# Minibinder replacements at the surface of a PKD domain-containing protein

The binder covers a surface of strands and loops on a PKD domain-containing protein from an Actinomycetes bacterium, where exposed aromatic and aliphatic side chains lie among charged and polar ones. The target sequence may represent a single domain, and the binder is a helical protein of 89 residues. All structures and outcomes are computed: each verdict rests on a predicted model of the complex, with no laboratory measurement behind it.

Target: MFKALSSMVLSMAIVFQGIIHAPPVHAAGCSKVGVQSGLLKHSGLVSGNTAKVCGRELWKLLPKPKIPKKPIVHASPVKKVNWKNEFSVTPDRPRIKLAGSTDLVPGNSLGFSSLAVRHTRNRMLLWYPTQVRFQPVSYLWSFGDGQTSADRDANHSWAESGTFTVRLTVNYSVKYRIIGKSAWVVLPGQIAANSLPVVVNVGQKTLTSSDLVRLVHWTCLQKPTAIGC

Starting binder: MKEELREKLSEALDKFFKKKGVDMEKIFKDRGKKEEIRKKYKELGKNDEKKLASLFLEFLKKGEYEKAFAIMPFIPENLKQKAFEEALE

Modelled complex:
């Protein structure tokens, strides 16, 4: 009995350590192991909610900048500007389309549609025009009442009155390409992008005439001494 | 809409590089010159985006790729897309 419990606790700890040991990419740069495309060595990674692309060029073939001997104009704002050897991009925040009012009563249904689409960001990596492409691969609706949906388009109703916050999370796969120099490079991992919240107000259910007849019939006819009779 | 524009830009870039055979490694004799060109045109891009975009198109048509690609980051995305398409015509 005690040995079995100790083994279960140790196994759970190992699983938690594995889950917690996500790659430490918070401050990480791109991998030094990359793809060589001509003089450019490049790589990319997913870090949190961003895609990062890095490049290095073999400088042995490039002329070094010369500093003019005639006038270094000390008042000149000209500084050597570092070539951008990396950039980061994020996918677009997904937008939501609503089909109906956000002011409901319990049992009313509200339709939600994801407007997230595949999209491309164009950037410069050093001298190289570079594309980063985000492809939606999965969806998660959170309706604020503990219920969820994985559908791209969802309908939802709330059983109880209250104020609920609806969010859409879209997961994107990510790939990049150095235009004219490389094939598409698929990055490991995905980026989750969250919509702006939608506030849904679910008010009190209005009693129907049938509900009022039932209340009167139950209380006054069956129990004439009940409150309100 | 915005996403469609970005896809059109990506397609235009791909077509331009294929048709013109652009090789970025061969465009600049002095890699440091890119930032000097950028500084020269940066204020124009802030003050008159349409004029800078017209220069960008002119550079693409004349094959002045050093200037074109140096200033490309200052060009609004919709004007970049149009310029690459027009330069192929």
């Amino acid at each position: 009995m005690f040995k079995a419990l100790s083994s279960m606790v140790l196994s759970m700890a190992i699983v938690f350590q594995g889950i917690i040991h996500a790659p430490p990419v918070h401050a990480a740069g791109c991998s030094k192991v990359g793809v060589q495309s001509g003089l450019l060595k490049h790589s990319g990674l997913v870090s949190g909610n961003t895609a990062k692309v890095c490049g290095r060029e073999l400088w042995k073939l490039l002329p070094k900048p010369k500093i003019p001997k005639k006038p270094i104009v000390h008042a000149s704002p000209v500084k050597k500007v570092n070539w951008k050897n990396e950039f980061s991009v994020t996918p677009d925040r997904p937008r939501i389309k609503l089909a109906g009012s956000t002011d409901l009563v319990p049992g009313n249904s509200l339709g939600f549609s994801s407007l997230a689409v595949r999209h491309t960001r164009n950037r410069m990596l050093l001298w190289y025009p570079t594309q980063v492409r985000f492809q939606p691969v999965s969806y998660l609706w959170s309706f604020g009442d503990g219920q969820t949906s994985a559908d791209r388009d969802a309908n939802h109703s709330w059983a109880e009155s209250g104020t609920f916050t609806v969010r859409l999370t879209v997961n994107y796969s990510v790939k990049y390409r150095i235009i004219g120099k490389s094939a598409w490079v698929v990055l490991p991992g995905q980026i989750a992008a969250n919509s702006l919240p939608v506030v849904v107000n679910v008010g009190q259910k209005t009693l129907t005439s049938s509900d009022l007849v039932r209340l009167v019939h139950w209380t006054c006819l069956q129990k004439p001494t009940a409150i309100g009779c | 809409m915005k996403e469609e524009l970005r896809e059109k830009l990506s397609e235009a870039l791909d077509k331009f590089f294929k048709k013109k055979g652009v090789d970025m490694e061969k465009i600049f004799k002095d890699r440091g010159k890119k930032e000097e060109i950028r500084k020269k045109y940066k204020e124009l891009g802030k003050n008159d985006e349409k004029k800078l975009a017209s220069l960008f198109l002119e550079f693409l048509k004349k094959g002045e790729y050093e200037k074109a690609f140096a200033i490309m980051p200052f060009i609004p995305e919709n004007l970049k897309q149009k310029a690459f398409e027009e330069a192929l015509e």

Each variant is made from the current lead, the best design so far, and compared with it. Target residues are marked as such, and all others belong to the binder.

## Helices 1, 2 and 4

The first variant combines R6G, K34M, E35D and P73R. In helix 1, R6 forms a salt bridge with target D92 and lies against target T120 and the like-charged R121. In helix 2, K34 rests on target W83 and W127, and E35 on target V81. P73, in helix 4, has no stable contact.

The set is expected to enhance affinity greatly and becomes the current lead. The binder shifts, and the G6 backbone hydrogen-bonds to target N122. M34 has no consistent partner, D35 grazes target V81 and W83, R73 grazes target N82, and D23 loses its salt bridge to target K181. Removing the long, charged R6 may relieve repulsion and let helix 1 approach the strand, although no single replacement can be credited.

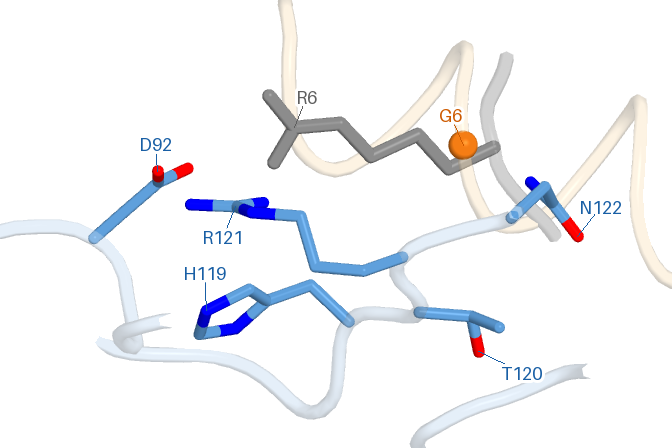
R6G near target D92, T120, R121 and N122, with the old side chain in gray, the new one in orange and target residues in blue. Only one of the repeated predictions is pictured each time, with dashes for its possible hydrogen bonds; a bond that most other predictions lack is treated as absent in the text.

S10A and R31W come next. S10 hydrogen-bonds to target Q131 and R133, while R31, in helix 2, pairs with target E57 and leans on target W127. This variant is predicted to bind far worse, and no reliable binding arrangement emerges. Alanine lacks the hydroxyl and tryptophan the charge, but this comparison cannot separate the two losses.

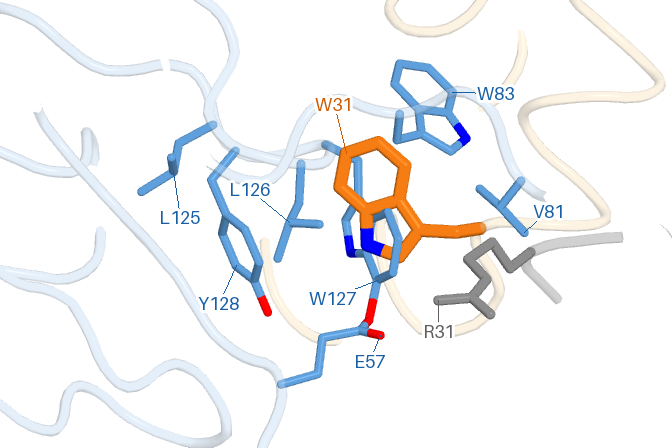
R31W, with the variant superimposed on the earlier design's pose, near target E57, W83 and W127.

## The connecting loop and the hydrophobic patch

The following variant carries E25D and D35E. E25, in the loop after helix 1, contacts target G38, L39 and Y128, hydrogen-bonds to the target L39 backbone and pairs with target K181. D35 only brushes target V81 and W83.

The pair is predicted to be advantageous and is carried forward. In a shifted pose, D25 keeps the backbone bond and salt bridge and adds a hydrogen bond to target Y128. E35 bonds to target N82, and D23 regains target K181. The shorter acid may seat the loop more snugly, though the longer reach at position 35 could also contribute.

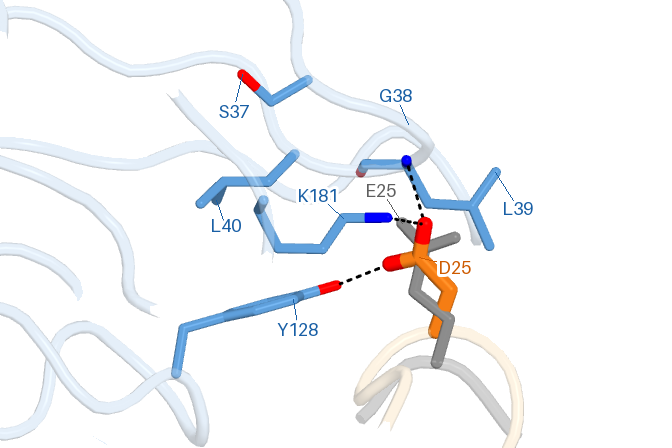
E25D among target G38, L39, Y128 and K181.

L13Y, M34N and E77N are made together. L13, in helix 1, rests on target I179, M34 now contacts target W83 and W127, and E77, in helix 5, skims target N122. A large reduction in affinity is expected, and the binder cannot be placed with confidence. Tyrosine may be too bulky beside target I179, and a small polar asparagine may cover the tryptophans less well than methionine.

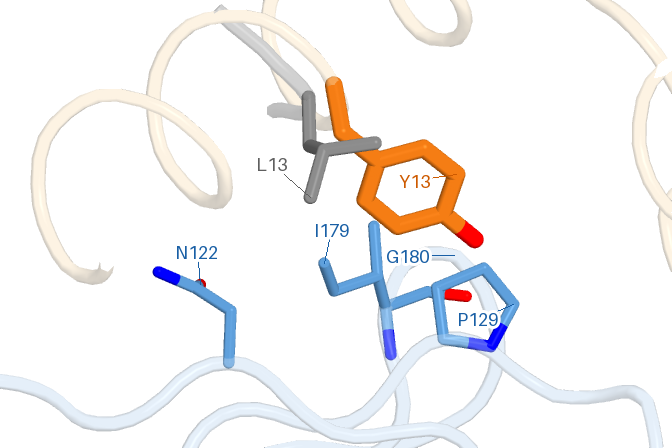
L13Y, with the variant overlaid on the earlier design's pose, near target P129 and I179.

Two conservative replacements, F17Y and D23E, alter the helix 1 ring that lies on target P129 and I179 and the loop acid that pairs with target K181. Together they are predicted to be highly damaging, leaving the pose uncertain. An added hydroxyl could be costly on a nonpolar patch, or the longer acid could disturb the loop.

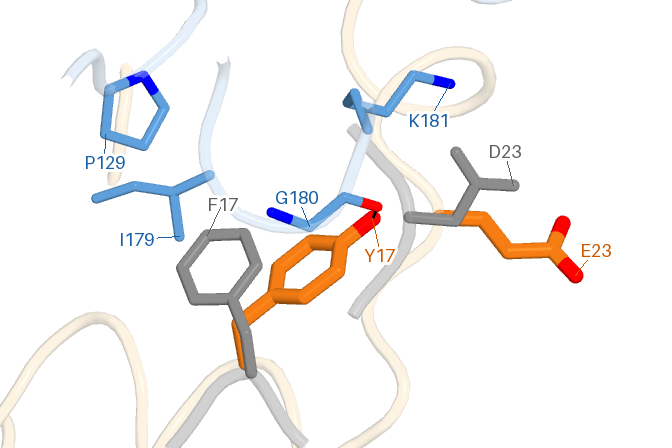
F17Y and D23E beside target P129, I179 and K181.

R31W is next combined with M24L. R31 pairs with target E57 and touches target W127, while M24, in the loop, lies across target W127, Y128 and P129. Predicted binding is much worse.

The binder shifts so that L24 meets target I179, and W31 contacts target Y128, I178, G180 and K181, with a hydrogen bond to the G180 backbone. D23 loses its salt bridge, and the backbone-mediated bonds from S10 to target Q131 and from D25 to target L39 disappear. Both variants containing R31W fare poorly, which suggests that new aromatic packing does not make up for the pairing with target E57.

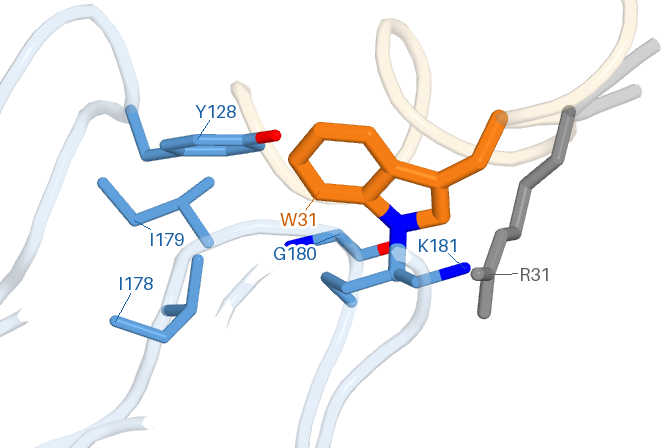
R31W, with the previous binder superimposed on the new pose, near target Y128, I178, G180 and K181.

## The polar contacts of helix 1

E7L, L13T and F28Y form the next variant. E7 makes salt bridges with target R118 and R133, hydrogen-bonds to target T120 and touches target H119. L13 sits on target I179, and F28, in the loop, on target W127. The combination is expected to reduce affinity sharply and yields no dependable pose. Leucine cannot pair with the arginines, and the other two replacements put hydroxyl groups at hydrophobic contacts, so several causes are plausible.

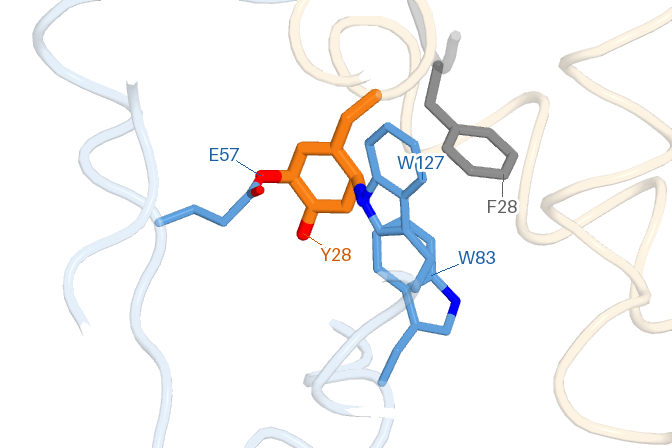
F28Y near target E57, W83 and W127.

E7F changes the same glutamate, accompanied by D30E at a loop position with no lasting target contact. The prediction is for far worse binding, again without a credible placement. Since D30 contributes little directly, the likelier cause is the exchange of a carboxylate for a neutral ring beside target R118 and R133.

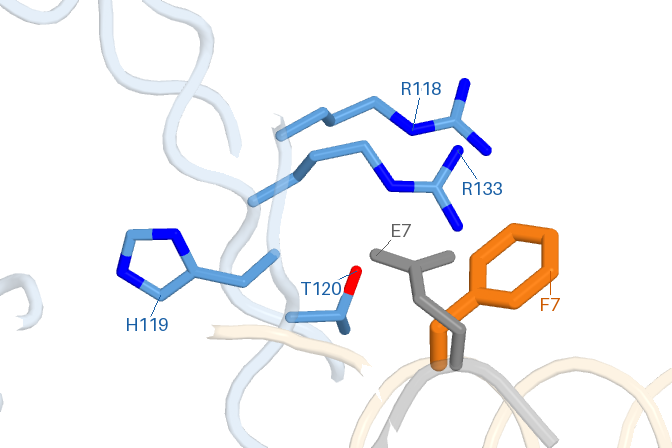
E7F, with the variant overlaid on the earlier design's pose, near target R118, H119, T120 and R133.

Another variant brings together G6Y, L9T, D14G and K29Y. G6 bonds to target N122 through its backbone, and L9 rests against the same residue. D14 hydrogen-bonds to target Q131 and pairs with target R177, whereas K29 grazes target W59.

These replacements are predicted to be severely damaging, and the complex has no well-defined arrangement. Tyrosine may crowd the close approach at position 6. Glycine at position 14 removes a salt bridge and, like threonine at position 9, may weaken the helix.

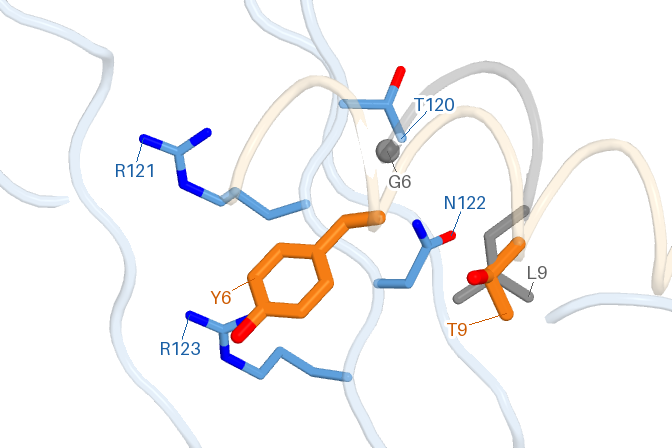
G6Y and L9T, with the variant superimposed on the earlier design's pose, along target T120, R121, N122 and R123.

E7K, L13I, F28D and E77R then replace the partner of target R118 and R133, the hydrophobic contacts with target I179 and W127, and a marginal contact with target N122. Affinity is expected to fall steeply, with no trustworthy pose. Lysine would face two like charges, and aspartate is a poor match for a tryptophan ring. Every variant lacking E7 fares badly, consistent with a need for the acid, though each also carries other changes.

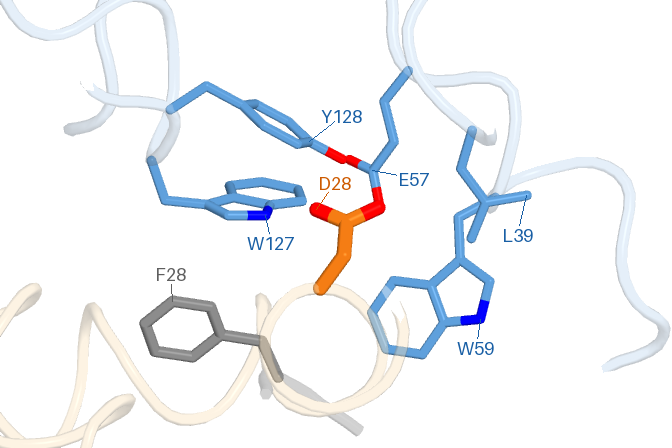
F28D, with the variant overlaid on the earlier design's pose, near target E57, W59, W127 and Y128.

## Packing around target P129 and W127

L13I is next paired with G32K and R38H, both in helix 2. L13 contacts target I179, G32 has no regular partner, and R38 lies against target N82 and W83, bonding to the N82 backbone. This variant is predicted to bind better and becomes the current lead.

I13 reaches both target P129 and I179, H38 rests on target V81 and W83, and K32 makes no stable contact. E7 and S10 gain packing on target T120 and Q131, respectively, but lose backbone-mediated bonds to them, and D14 loses its bond to target Q131. Isoleucine may fit the hydrophobic patch more closely. Its presence here also suggests that other replacements account for the preceding loss.

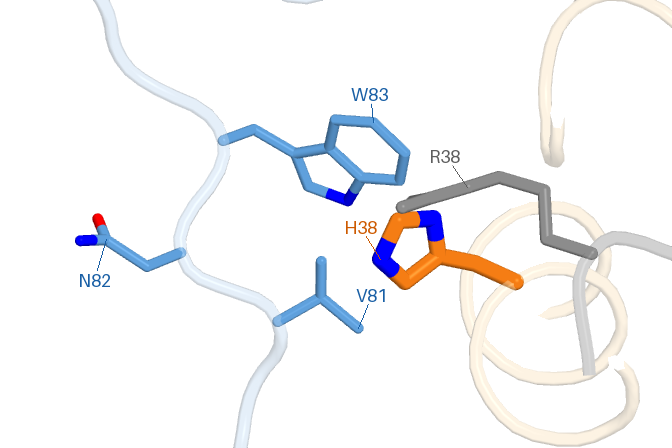
R38H beside target V81, N82 and W83.

The next set is E3D, D23E, F28K and D30E. E3 touches target V117 and H119 near the like-charged target D92, D23 pairs with target K181, F28 lies on target W127, and D30 brushes target P65. The changes are expected to reduce affinity greatly, and the binder's position is unresolved. Losing the ring at position 28 is a plausible cause, but D23E and D30E each recur from earlier unfavorable variants and cannot be excluded.

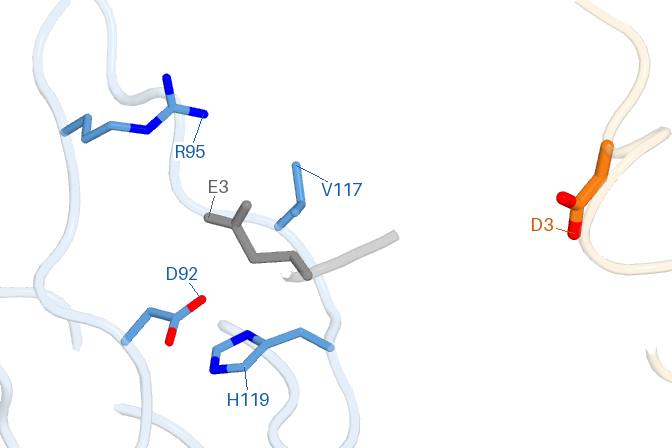
E3D, with the variant superimposed on the earlier design's pose, near target D92, V117 and H119.

S10A, M24L and E35F are then combined. S10 touches and hydrogen-bonds to target Q131, M24 lies on target Y128 and P129, and E35 contacts target V81. The three are expected to enhance affinity and are retained.

With the pose shifted, A10 still rests on target Q131, L24 contacts target Y128 and K181, and F35 packs against target W127. R31 gains target L62, and R73 bonds to the backbone of target M124. D25 loses its bond to target Y128, and H38 leaves target V81. Fuller burial of target W127 may underlie the gain. S10A and M24L are evidently compatible with this background, which further implicates R31W, their earlier companion.

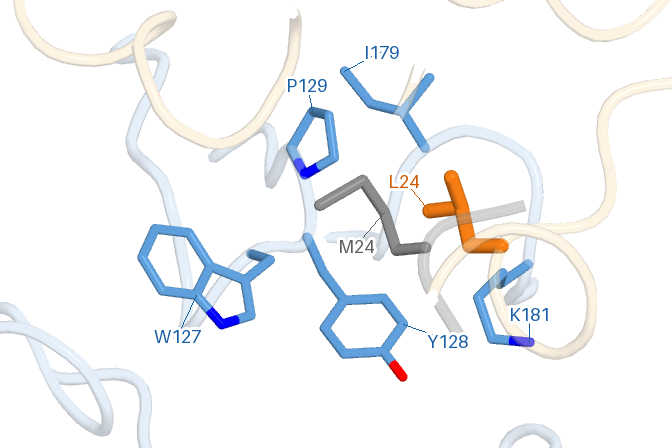
M24L among target W127, Y128, P129 and K181.

## Contacts of the loop and helix 4

G6F, D14L, D25K and R73W make up the next variant. G6 bonds to target N122, and D14 pairs with target R177 while touching target I179. D25 contacts target G38, bonds to the target L39 backbone and pairs with target K181. R73 now lies against target W83, M124 and the like-charged K84, bonding to the backbones of target M124 and L126.

The variant is predicted to bind far worse and adopts a different pose. F6 grazes target R123 and M124, L14 contacts target P129 and I179, K25 touches target G180, and W73 rests on target W83, L126 and W127. Packing alone probably fails to replace the salt bridges and backbone bonds that held the binder in register.

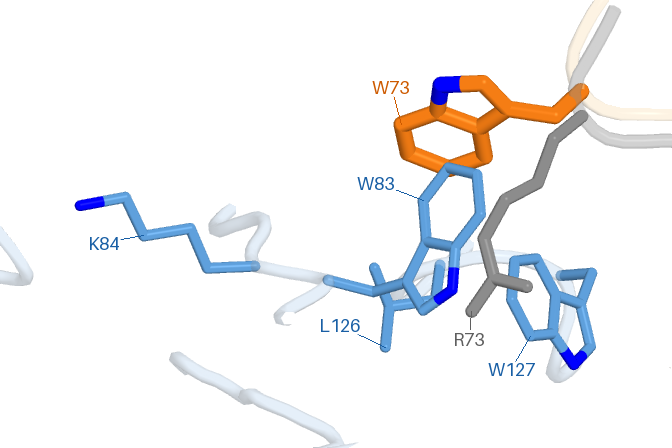
R73W, with the previous binder overlaid on the new pose, near target W83, K84, L126 and W127.

E3R, D25H and R73L revisit the D25 and R73 contacts just described, along with E3, which no longer has a consistent partner. This combination is predicted to be damaging, though less severely.

R3 remains unengaged, H25 bonds to the target S37 backbone and touches target Y128 and K181, and L73 keeps only target M124. As the binder shifts, F17 gains target G180, and F28 and R31 gain target Y128, but D14, L24 and R31 lose their packing on target I179, K181 and L62, respectively. The missing salt bridge at position 25 and backbone bonds at position 73 probably outweigh the gains.

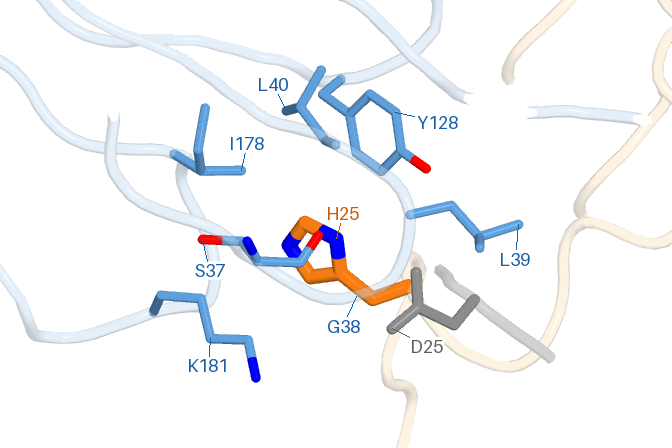
D25H near target S37, L39, Y128 and K181.

## The resulting complex

The best design overall is the variant that introduces S10A, M24L and E35F. It also carries R6G, L13I, E25D, G32K, K34M, R38H and P73R relative to the start. It is predicted to bind far better than the starting binder, with a confidently modelled interface.

Final binder: MKEELGEKLAEAIDKFFKKKGVDLDKIFKDRKKMFEIHKKYKELGKNDEKKLASLFLEFLKKGEYEKAFAIMRFIPENLKQKAFEEALE

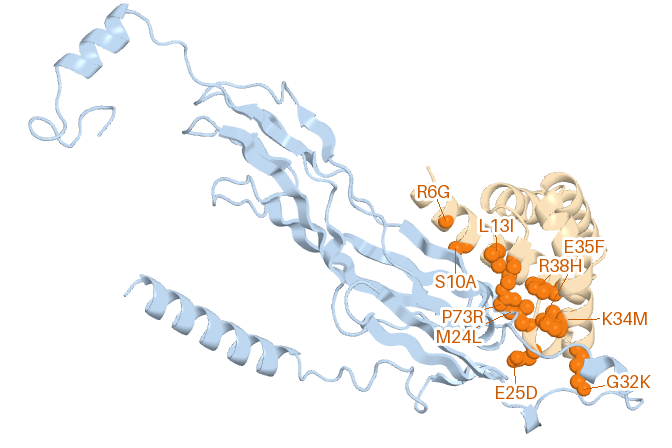
The whole final complex, with the target in pale blue, the binder in pale orange and side chains that differ from the start as orange spheres.

## What this target asks of a binder

The predictions favor a hydrophobic center held in register by charge pairs, although grouped replacements make each individual preference an inference. I13 and F17 cover target P129 and I179, with F69 and M72 also meeting target P129 and L24 lying on target Y128. F28, M34, F35 and H38 gather around target W127. Aliphatic or aromatic side chains suit these sites, while hydroxyl groups at positions 13, 17 and 28, or a charge at position 28, appear only in unfavorable variants.

Around that center, the models favor acids at positions 7, 14 and 25, facing target R118 and R133, R177, and K181, respectively. Arginine suits position 31, opposite target E57, and position 73, where it bonds to the backbones of target M124 and L126. Small residues at positions 6 and 10 appear to let helix 1 lie close to target N122 and Q131. The predictions argue against aromatic bulk at positions 6 and 31, and against removing or reversing the paired charges, even where a replacement offers new packing.